Researcher: The surface this nanobody covers is a patch of strands and loops, together with the C-terminal tail, on a cupin type-2 domain-containing protein from Coriobacteriia.

The target sequence is: MMIDFSSVEAVSHTNFKGGTGSVTMQAVDDGSVRVMRATLHPHSSLGLHRHMGDAEVAYVLSGTGRIIDDGIERPLTPGALTYCPNGKEHQIVNDGDEDLVVLAVIPRLSDEHPAE

The starting nanobody is: QVQLVESGGGLVQAGDSLRLSCAASGRTEGLFLMGWFRQAPGKERERVASILVFINEADYADSVKGRFTISRDNAKRTLYLQMNTLKPEDTAVYYCAAGDLFDEEYWGQGTQVTVSS

Computed backbone of the complex, before any changes:
Amino acid sequence: MMIDFSSVEAVSHTNFKGGTGSVTMQAVDDGSVRVMRATLHPHSSLGLHRHMGDAEVAYVLSGTGRIIDDGIERPLTPGALTYCPNGKEHQIVNDGDEDLVVLAVIPRLSDEHPAE
Amino acid sequence: QVQLVESGGGLVQAGDSLRLSCAASGRTEGLFLMGWFRQAPGKERERVASILVFINEADYADSVKGRFTISRDNAKRTLYLQMNTLKPEDTAVYYCAAGDLFDEEYWGQGTQVTVSS
């Protein structure tokens, strides 16, 4: 199957996972993996959170920002790829004036069932 | 903000069929998973059936496989549960539930299904 994100409805959330500003997601989820194009708008962040029963790979498509990866801060620039293993925590921050856009892939690694 | 409203419950006899409906309203664009749960008196709530919105793939509890069918009408924002060959053991309050891409859960108020022998 091919996914065209331009055909995927965008959904926005403010203060996602306790962060700042807003995040817009275009995501698909088949119960085994979530694949999304996520946009952190200017001065926005995903709150610090721990992956439990899943992991996250994020690839920076455009913009810049920072990742706090299990307590260690690193810059994000286009072409950077981050990996947050199951059981680890991270936070993504956009302190800038332009959108930070990432491709995120979040496989489920446990017997966790969606929406019970 | 999503609101789920069930309908279609009632009193039926064993062997009968019944179709439950769940109307979804509000910001439904972010829903990726919808399902039906049930709770009989004195028992824990259990999943009956679920459907993944993107791939339209259903999953069923073993106790209802072959008898119940979950489906949805995306244009009407409505989830259905077709219940065939009903048994007294299917007696419960049936709840519509949904999960969104921001890890929020939404629940309906429930509809009573009573199957007499």
């Amino acid at each position: 199957m091919m996914i065209d994100f331009s055909s995927v409805e965008a959904v926005s959330h403010t203060n996602f996972k306790g962060g700042t500003g807003s995040v817009t997601m275009q995501a698909v989820d088949d119960g085994s993996v979530r694949v999304m194009r996520a946009t952190l708008h200017p001065h926005s962040s995903l709150g610090l959170h721990r992956h439990m029963g899943d992991a996250e790979v994020a690839y920076v498509l455009s913009g810049t920002g920072r990742i706090i990866d299990d307590g260690i801060e690193r810059p994000l620039t286009p072409g950077a790829l981050t990996y947050c293993p199951n059981g680890k925590e991270h936070q993504i921050v956009n302190d800038g004036d332009e959108d930070l856009v990432v491709l995120a892939v979040i496989p489920r690694l446990s017997d966790e069932h969606p929406a019970e | 903000q999503v609101q789920l409203v069930e309908s279609g419950g009632g009193l039926v006899q064993a062997g009968d069929s019944l179709r439950l409906s769940c109307a979804a309203s509000g910001r439904t664009e972010g829903l990726f998973l919808m399902g039906w749960f049930r709770q009989a008196p004195g028992k824990e709530r259990e999943r009956v059936a679920s459907i993944l919105v993107f791939i339209n793939e259903a999953d069923y509890a073993d106790s209802v496989k072959g008898r119940f069918t979950i489906s949805r009408d995306n244009a009407k924002r409505t989830l259905y549960l077709q219940m065939n060959t009903l048994k007294p053991e299917d007696t419960a309050v049936y709840y519509c539930a949904a999960g969104d891409l921001f890890d929020e859960e939404y629940w309906g108020q429930g509809t009573q299904v009573t199957v007499s022998s």

Numbering runs sequentially along each chain, without an antibody scheme. How do they meet?

Modeller: All structures and binding effects here come from a prediction model, not from laboratory measurement. The binder's CDR1 reaches target E9, V11 and D29, while CDR2 covers target M1, I3, V28, D30 and G31. CDR3 lies across the strands and reaches target K17 and R34. The starting sequence is our first working design.

Researcher: What about G30F with F54E? Binder G30 only grazes target V11, while F54 rests on target M1, I3 and V28.

Modeller: Predicted affinity decreases, and the variant has no reliable pose. A carboxylate may suit that greasy patch poorly, or the new ring at 30 may not fit.

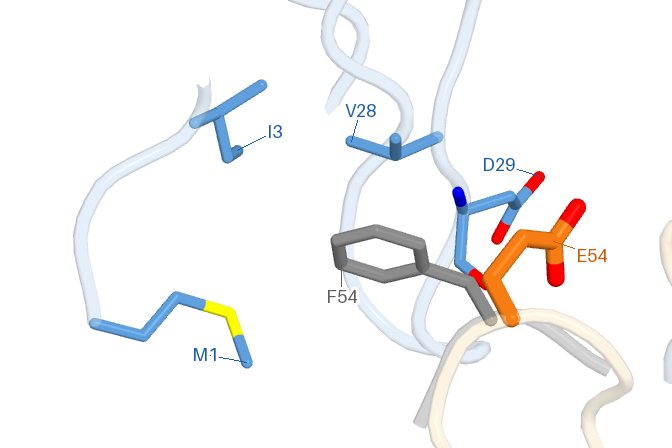
F54E, laid onto the earlier design's pose, near target M1, I3, V28 and D29, with the old side chain gray, the new one orange and target residues blue. The close-ups each come from a single predicted structure, whose polar contacts are dashed; only those that persist from model to model count as bonds in the text.

Researcher: And D103E alone? The CDR3 aspartate forms a salt bridge with target K17.

Modeller: This is a poorer predicted binder, and its placement is uncertain. The charge is unchanged, so the extra methylene probably puts the carboxylate in a less useful position.

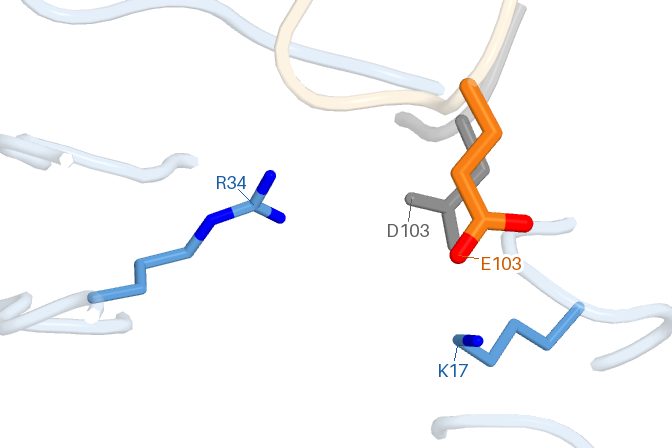
D103E with target K17 and R34.

Researcher: Take F54S with F102L. Binder F54 covers the patch around target M1, and F102 spreads over target V11, S12, H13, F16 and M25.

Modeller: Predicted affinity is about the same, so the working design stays. The pose shifts: S54 hydrogen-bonds to the backbone of target E9 and A27, L102 keeps only target F16, and binder I55 moves onto target V8 and V28. The new arrangement may offset the loss of the rings.

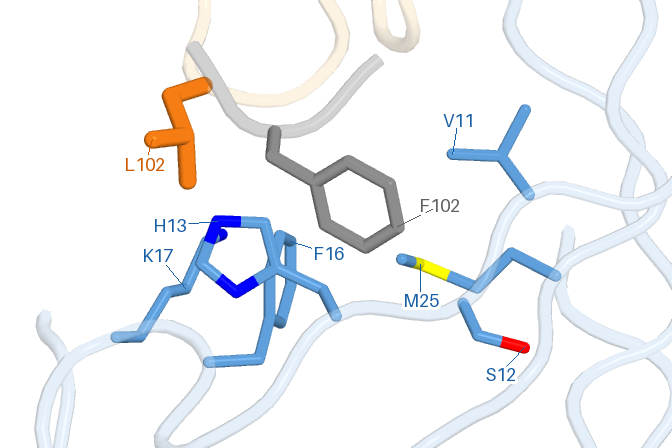
F102L with target V11, H13, F16 and M25.

Researcher: Suppose F54V comes with L101M. Binder F54 sits on target M1, I3 and V28. L101 lies against target A27 and R34, with a backbone hydrogen bond to the latter.

Modeller: The pair makes a poorer predicted binder, with no dependable pose. Both replacements are hydrophobic, which suggests that shape matters at one position or both.

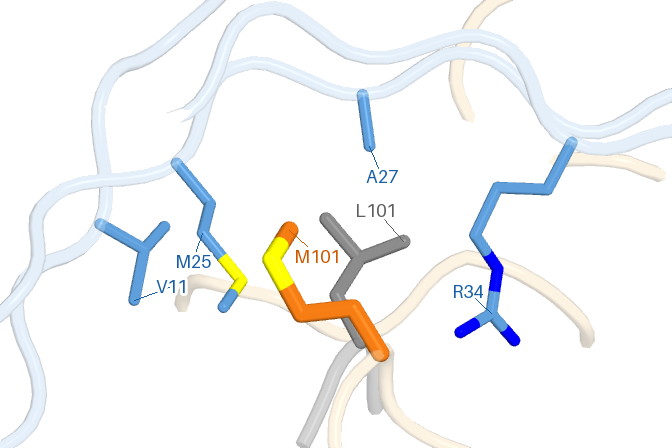
L101M with target V11, M25, A27 and R34.

Researcher: What does G99R do? This CDR3 glycine has no lasting target contact.

Modeller: Predicted affinity increases, and the variant becomes the working design. R99 only brushes target E116, while framework R47 comes to rest against that residue. Positive charge may suit the acidic tail, though the direct contact is too light to explain much.

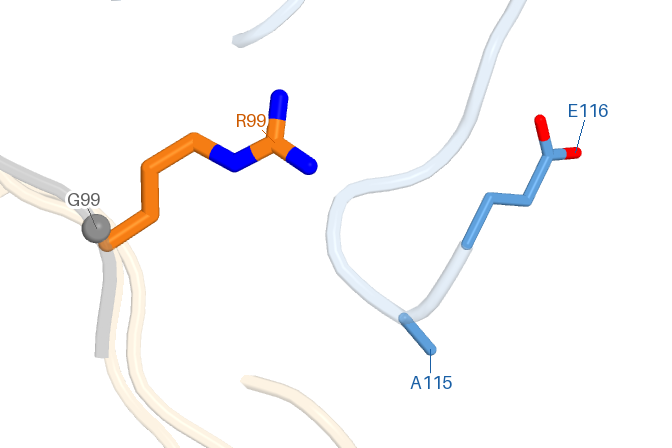
G99R with target A115 and E116.

Researcher: How about R27Q with F54M? Binder R27 now just skims target S12, and F54 still covers target M1, I3 and V28.

Modeller: Predicted affinity decreases, and no trustworthy pose emerges. Losing a positive charge or trading a rigid ring for a flexible chain could each be responsible.

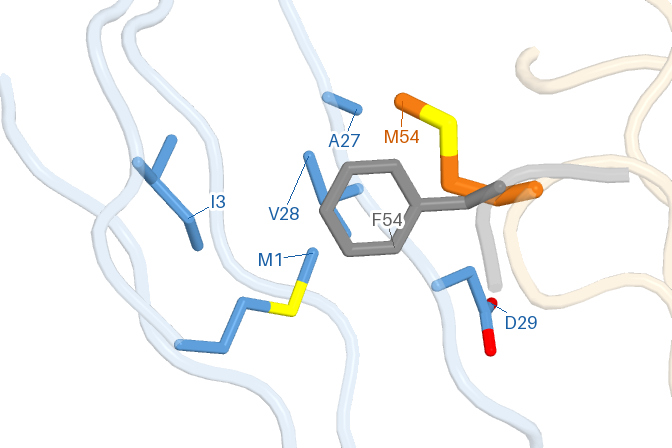
F54M with target M1, I3, V28 and D29.

Researcher: Consider F32Y with V53L. Binder F32 leans on target D29, and V53 makes no consistent contact.

Modeller: This is a better predicted binder, and both edits are carried forward. Y32 stays on target D29 and adds a hydrogen bond to target R108, while L53 remains out of contact. The hydroxyl is a plausible contributor, but the edits are not separated.

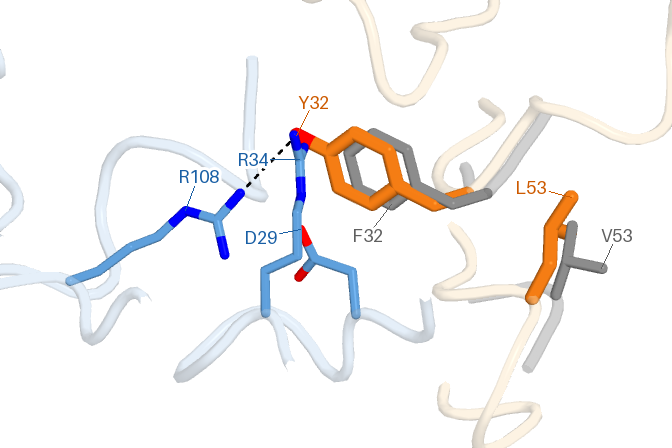
F32Y and V53L with target D29, R34 and R108.

Researcher: What happens with L52P and F102G? Binder L52 covers target D30 and G31, and F102 covers target V11, H13, F16 and M25.

Modeller: The result is a poorer predicted binder. P52 keeps only target D30, and G102 scarcely reaches target H13 and F16. Removing the side chain probably leaves a hydrophobic surface uncovered, and proline may also constrain CDR2.

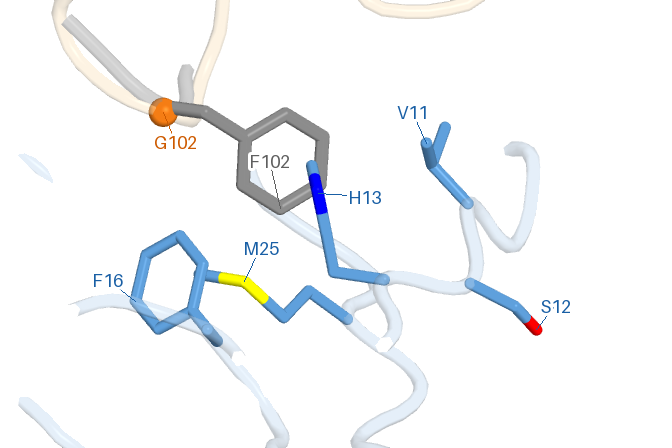
F102G with target V11, H13, F16 and M25.

Researcher: And Y32F with R99K? Binder Y32 contacts target D29 and R108. R99 now lies against target E116 and hydrogen-bonds to its backbone.

Modeller: Predicted affinity hardly moves, and we keep Y32 and R99. F32 rests on target D29 and P114, and K99 grazes P114. Those hydrogen bonds therefore seem dispensable, at least when a ring and a positive charge remain.

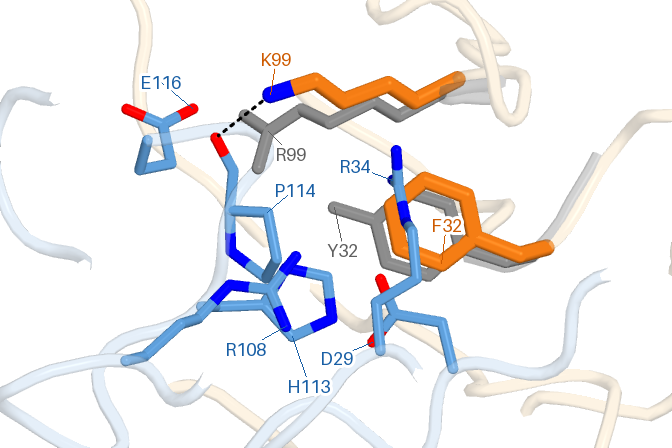
Y32F and R99K with target D29, R108, P114 and E116.

Researcher: What about L33K with F54N? Binder L33 has no stable contact in this pose, while F54 touches target M1, I3, V28 and D29.

Modeller: Predicted affinity decreases. K33 finds no partner, N54 retains only target V28, and binder Y32 loses its hydrogen bond to target R108. The small amide probably covers the patch less well, although the lysine could contribute.

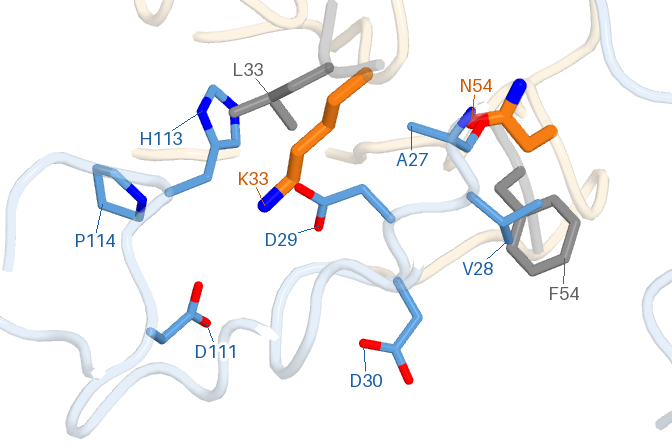
F54N and L33K with target V28, D29, D30 and P114.

Researcher: Take F54I by itself, replacing the ring that lies on target M1, I3, V28 and D29.

Modeller: It is a far poorer predicted binder, lacking any reliable pose. Hydrophobicity alone is evidently not enough. Isoleucine branches next to the backbone, as valine does, and that shape may fit badly here.

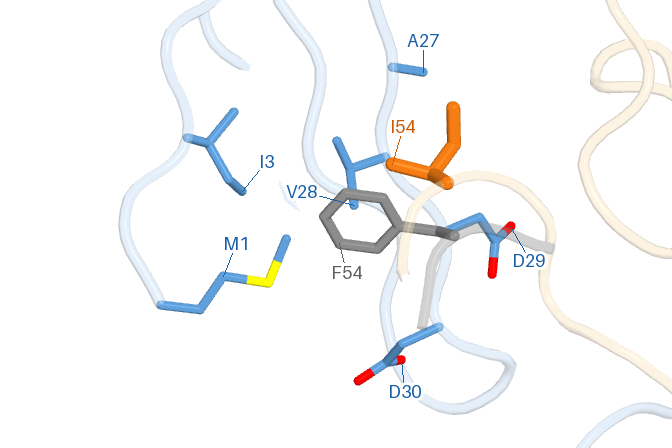
F54I with target M1, I3, V28 and D29.

Researcher: How does D100F with D103H fare? Binder D100 lightly touches target R34, and D103 now forms salt bridges with target K17 and R34.

Modeller: Predicted affinity decreases sharply, and the binder cannot be placed with confidence. Removing both carboxylates probably leaves those basic target residues without partners, though the added bulk may also matter.

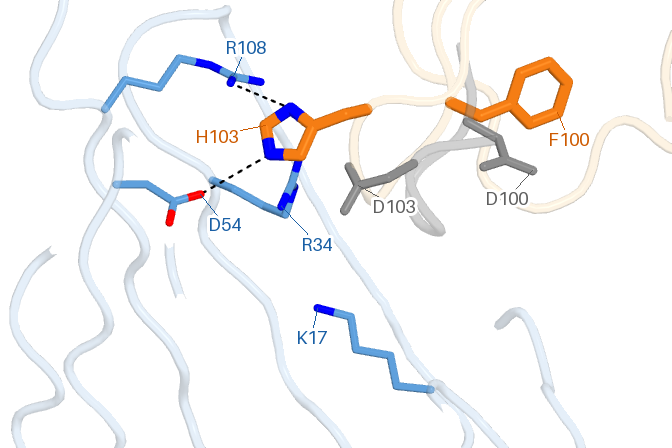
D103H and D100F with target K17, R34, D54 and R108.

Researcher: Suppose Y32W joins L101S. Binder Y32 rests on target D29 and hydrogen-bonds to target R108, while L101 lies against target A27 and R34.

Modeller: That variant is a poorer predicted binder. W32 touches both of tyrosine's partners but lacks the hydrogen bond. S101 keeps its backbone bond to target R34 but loses the packing. That lost nonpolar contact is a likely cost, though tryptophan may share the blame.

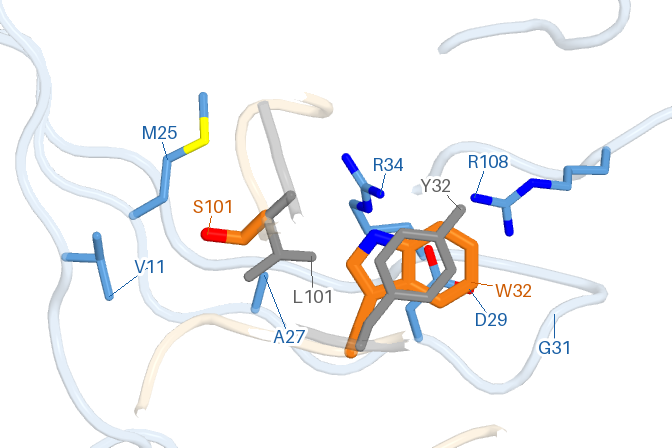
Y32W and L101S with target A27, D29, R34 and R108.

Researcher: And E57K with L101V? Binder E57 has no regular target contact, and L101 still sits on target A27 and R34.

Modeller: Predicted affinity increases, so both enter the working design. V101 keeps target A27 and the backbone bond to target R34, and framework F37 gains contact with target A115. K57 has no steady partner. A compact hydrophobic residue may suffice at 101, and the charge reversal may suit an acidic target, but the contacts do not settle which helps.

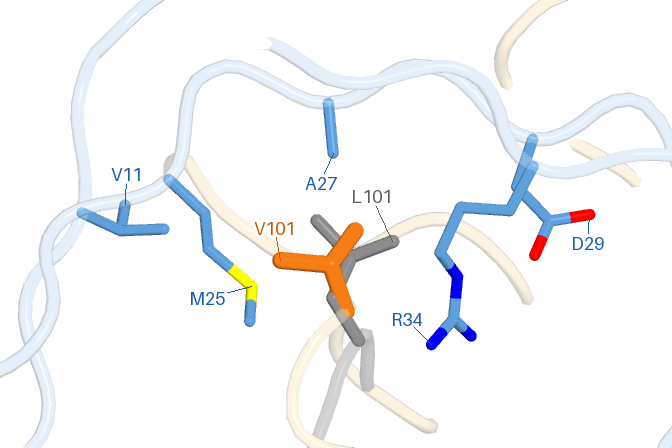
L101V with target V11, M25, A27 and R34.

Researcher: What about L33K with E105D? Binder L33 now rests on target P114, and E105 just reaches target E116.

Modeller: Predicted affinity is essentially unchanged, and neither edit is kept. K33 forms a salt bridge with target E112, hydrogen-bonds to the backbone of target H113, and lies on target P114 and A115. D105 loses contact. Polar bonds to a probably mobile tail may barely repay the cost of displacing water.

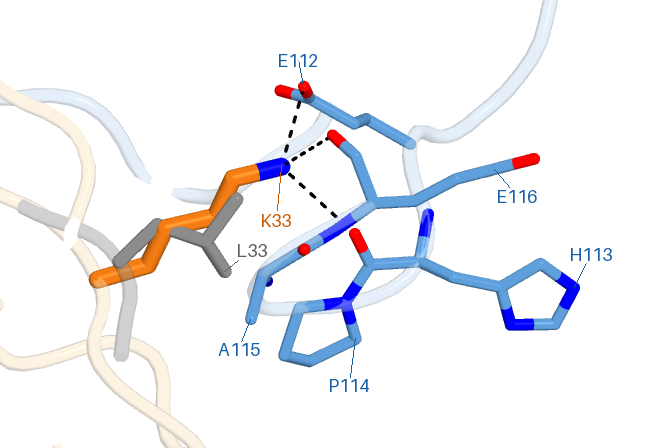
L33K with target E112, H113, P114 and A115.

Researcher: Does S50K change anything? This CDR2 serine touches target P114.

Modeller: The variant is neither a better nor a poorer predicted binder, so S50 stays. K50 merely brushes target H113, suggesting that the added charge finds no useful partner.

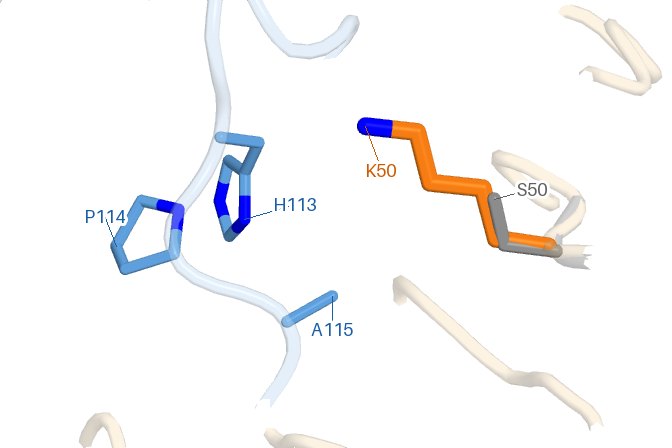
S50K with target H113, P114 and A115.

Researcher: Consider G30T with F54L. Binder G30 grazes target V11, and F54 covers target M1, I3, V28 and D29.

Modeller: Together they give a better predicted binder, which becomes the working design. T30 lies against target E9, and L54 contacts target M1, D29 and D30, while binder F102 releases target S12 and F16. Leucine, like phenylalanine, branches farther from the backbone than isoleucine, which may let it fit. The gain could still come from threonine.

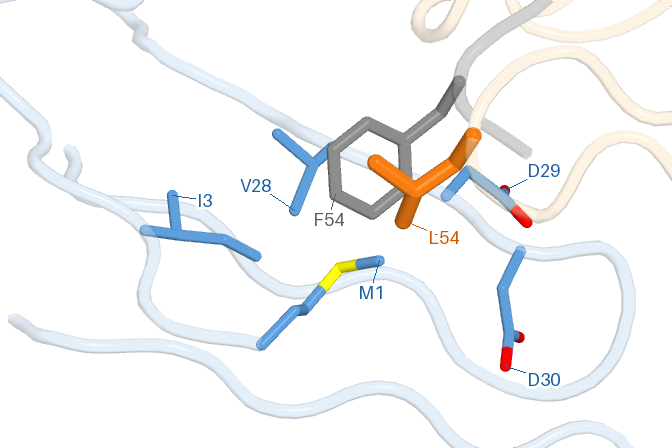
F54L with target M1, I3, V28, D29 and D30.

Researcher: How about R27L with T30R? Binder R27 now rests on target V11, and T30 on target E9.

Modeller: Predicted affinity decreases, so we keep R27 and T30. R30 forms a salt bridge with target E9 and touches target V11, but L27 hardly reaches the target and binder E29 loses its contact with target E9. The new bridge may not make up for the disturbed CDR1 contacts.

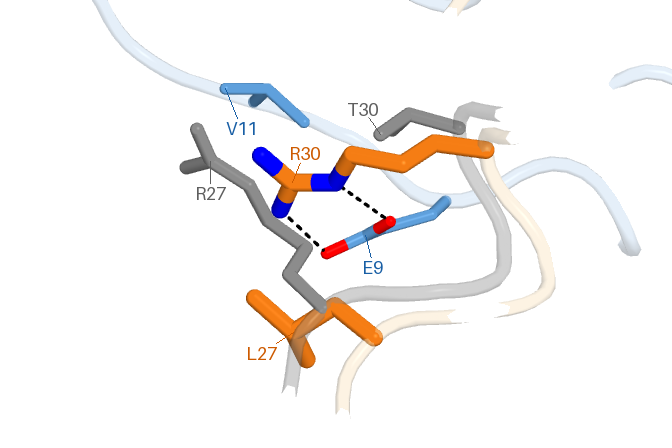
T30R and R27L with target E9 and V11.

Researcher: Which design comes out best overall?

Modeller: The one carrying G30T, F32Y, V53L, F54L, E57K, G99R and L101V. It is a far better predicted binder than the start, with moderate confidence in its modelled interface.

Its sequence is: QVQLVESGGGLVQAGDSLRLSCAASGRTETLYLMGWFRQAPGKERERVASILLLINKADYADSVKGRFTISRDNAKRTLYLQMNTLKPEDTAVYYCAARDVFDEEYWGQGTQVTVSS

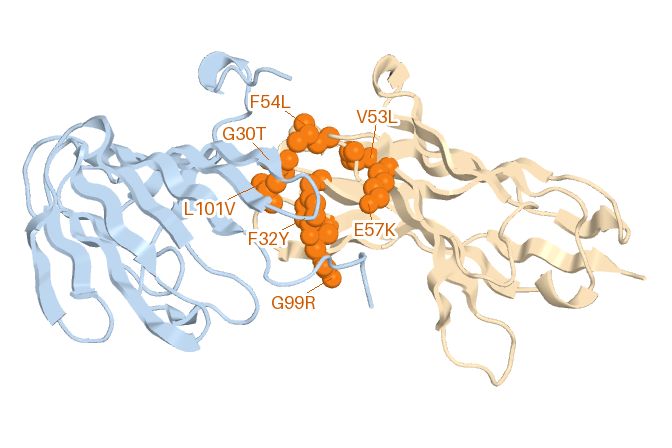
The final complex, with the target pale blue, the binder pale orange and side chains that differ from the start as orange spheres.

Researcher: So what does this target want from a binder?

Modeller: In CDR3, the predictions favor valine or leucine at 101 against target A27, with a backbone hydrogen bond to target R34. They favor a sizeable hydrophobic residue at 102 over target V11, H13 and M25, and aspartate at 103 facing target R34. Arginine at 99 helps despite its inconsistent contacts.

In CDR2, they favor L52 and I55 over target D30, with leucine or phenylalanine at 54 near target M1. In CDR1, they favor tyrosine or phenylalanine at 32 against target D29, with R27 on target V11 and T30 on target E9.

They argue against isoleucine at 54 and glutamate at 103. Less certainly, because the edits came in pairs, they disfavor losing R27, stripping the side chain from 102, putting serine at 101 or removing the CDR3 aspartates. Polar residues at 54 keep pace only in a shifted pose, and lysines at 33 or 50 bring no predicted gain.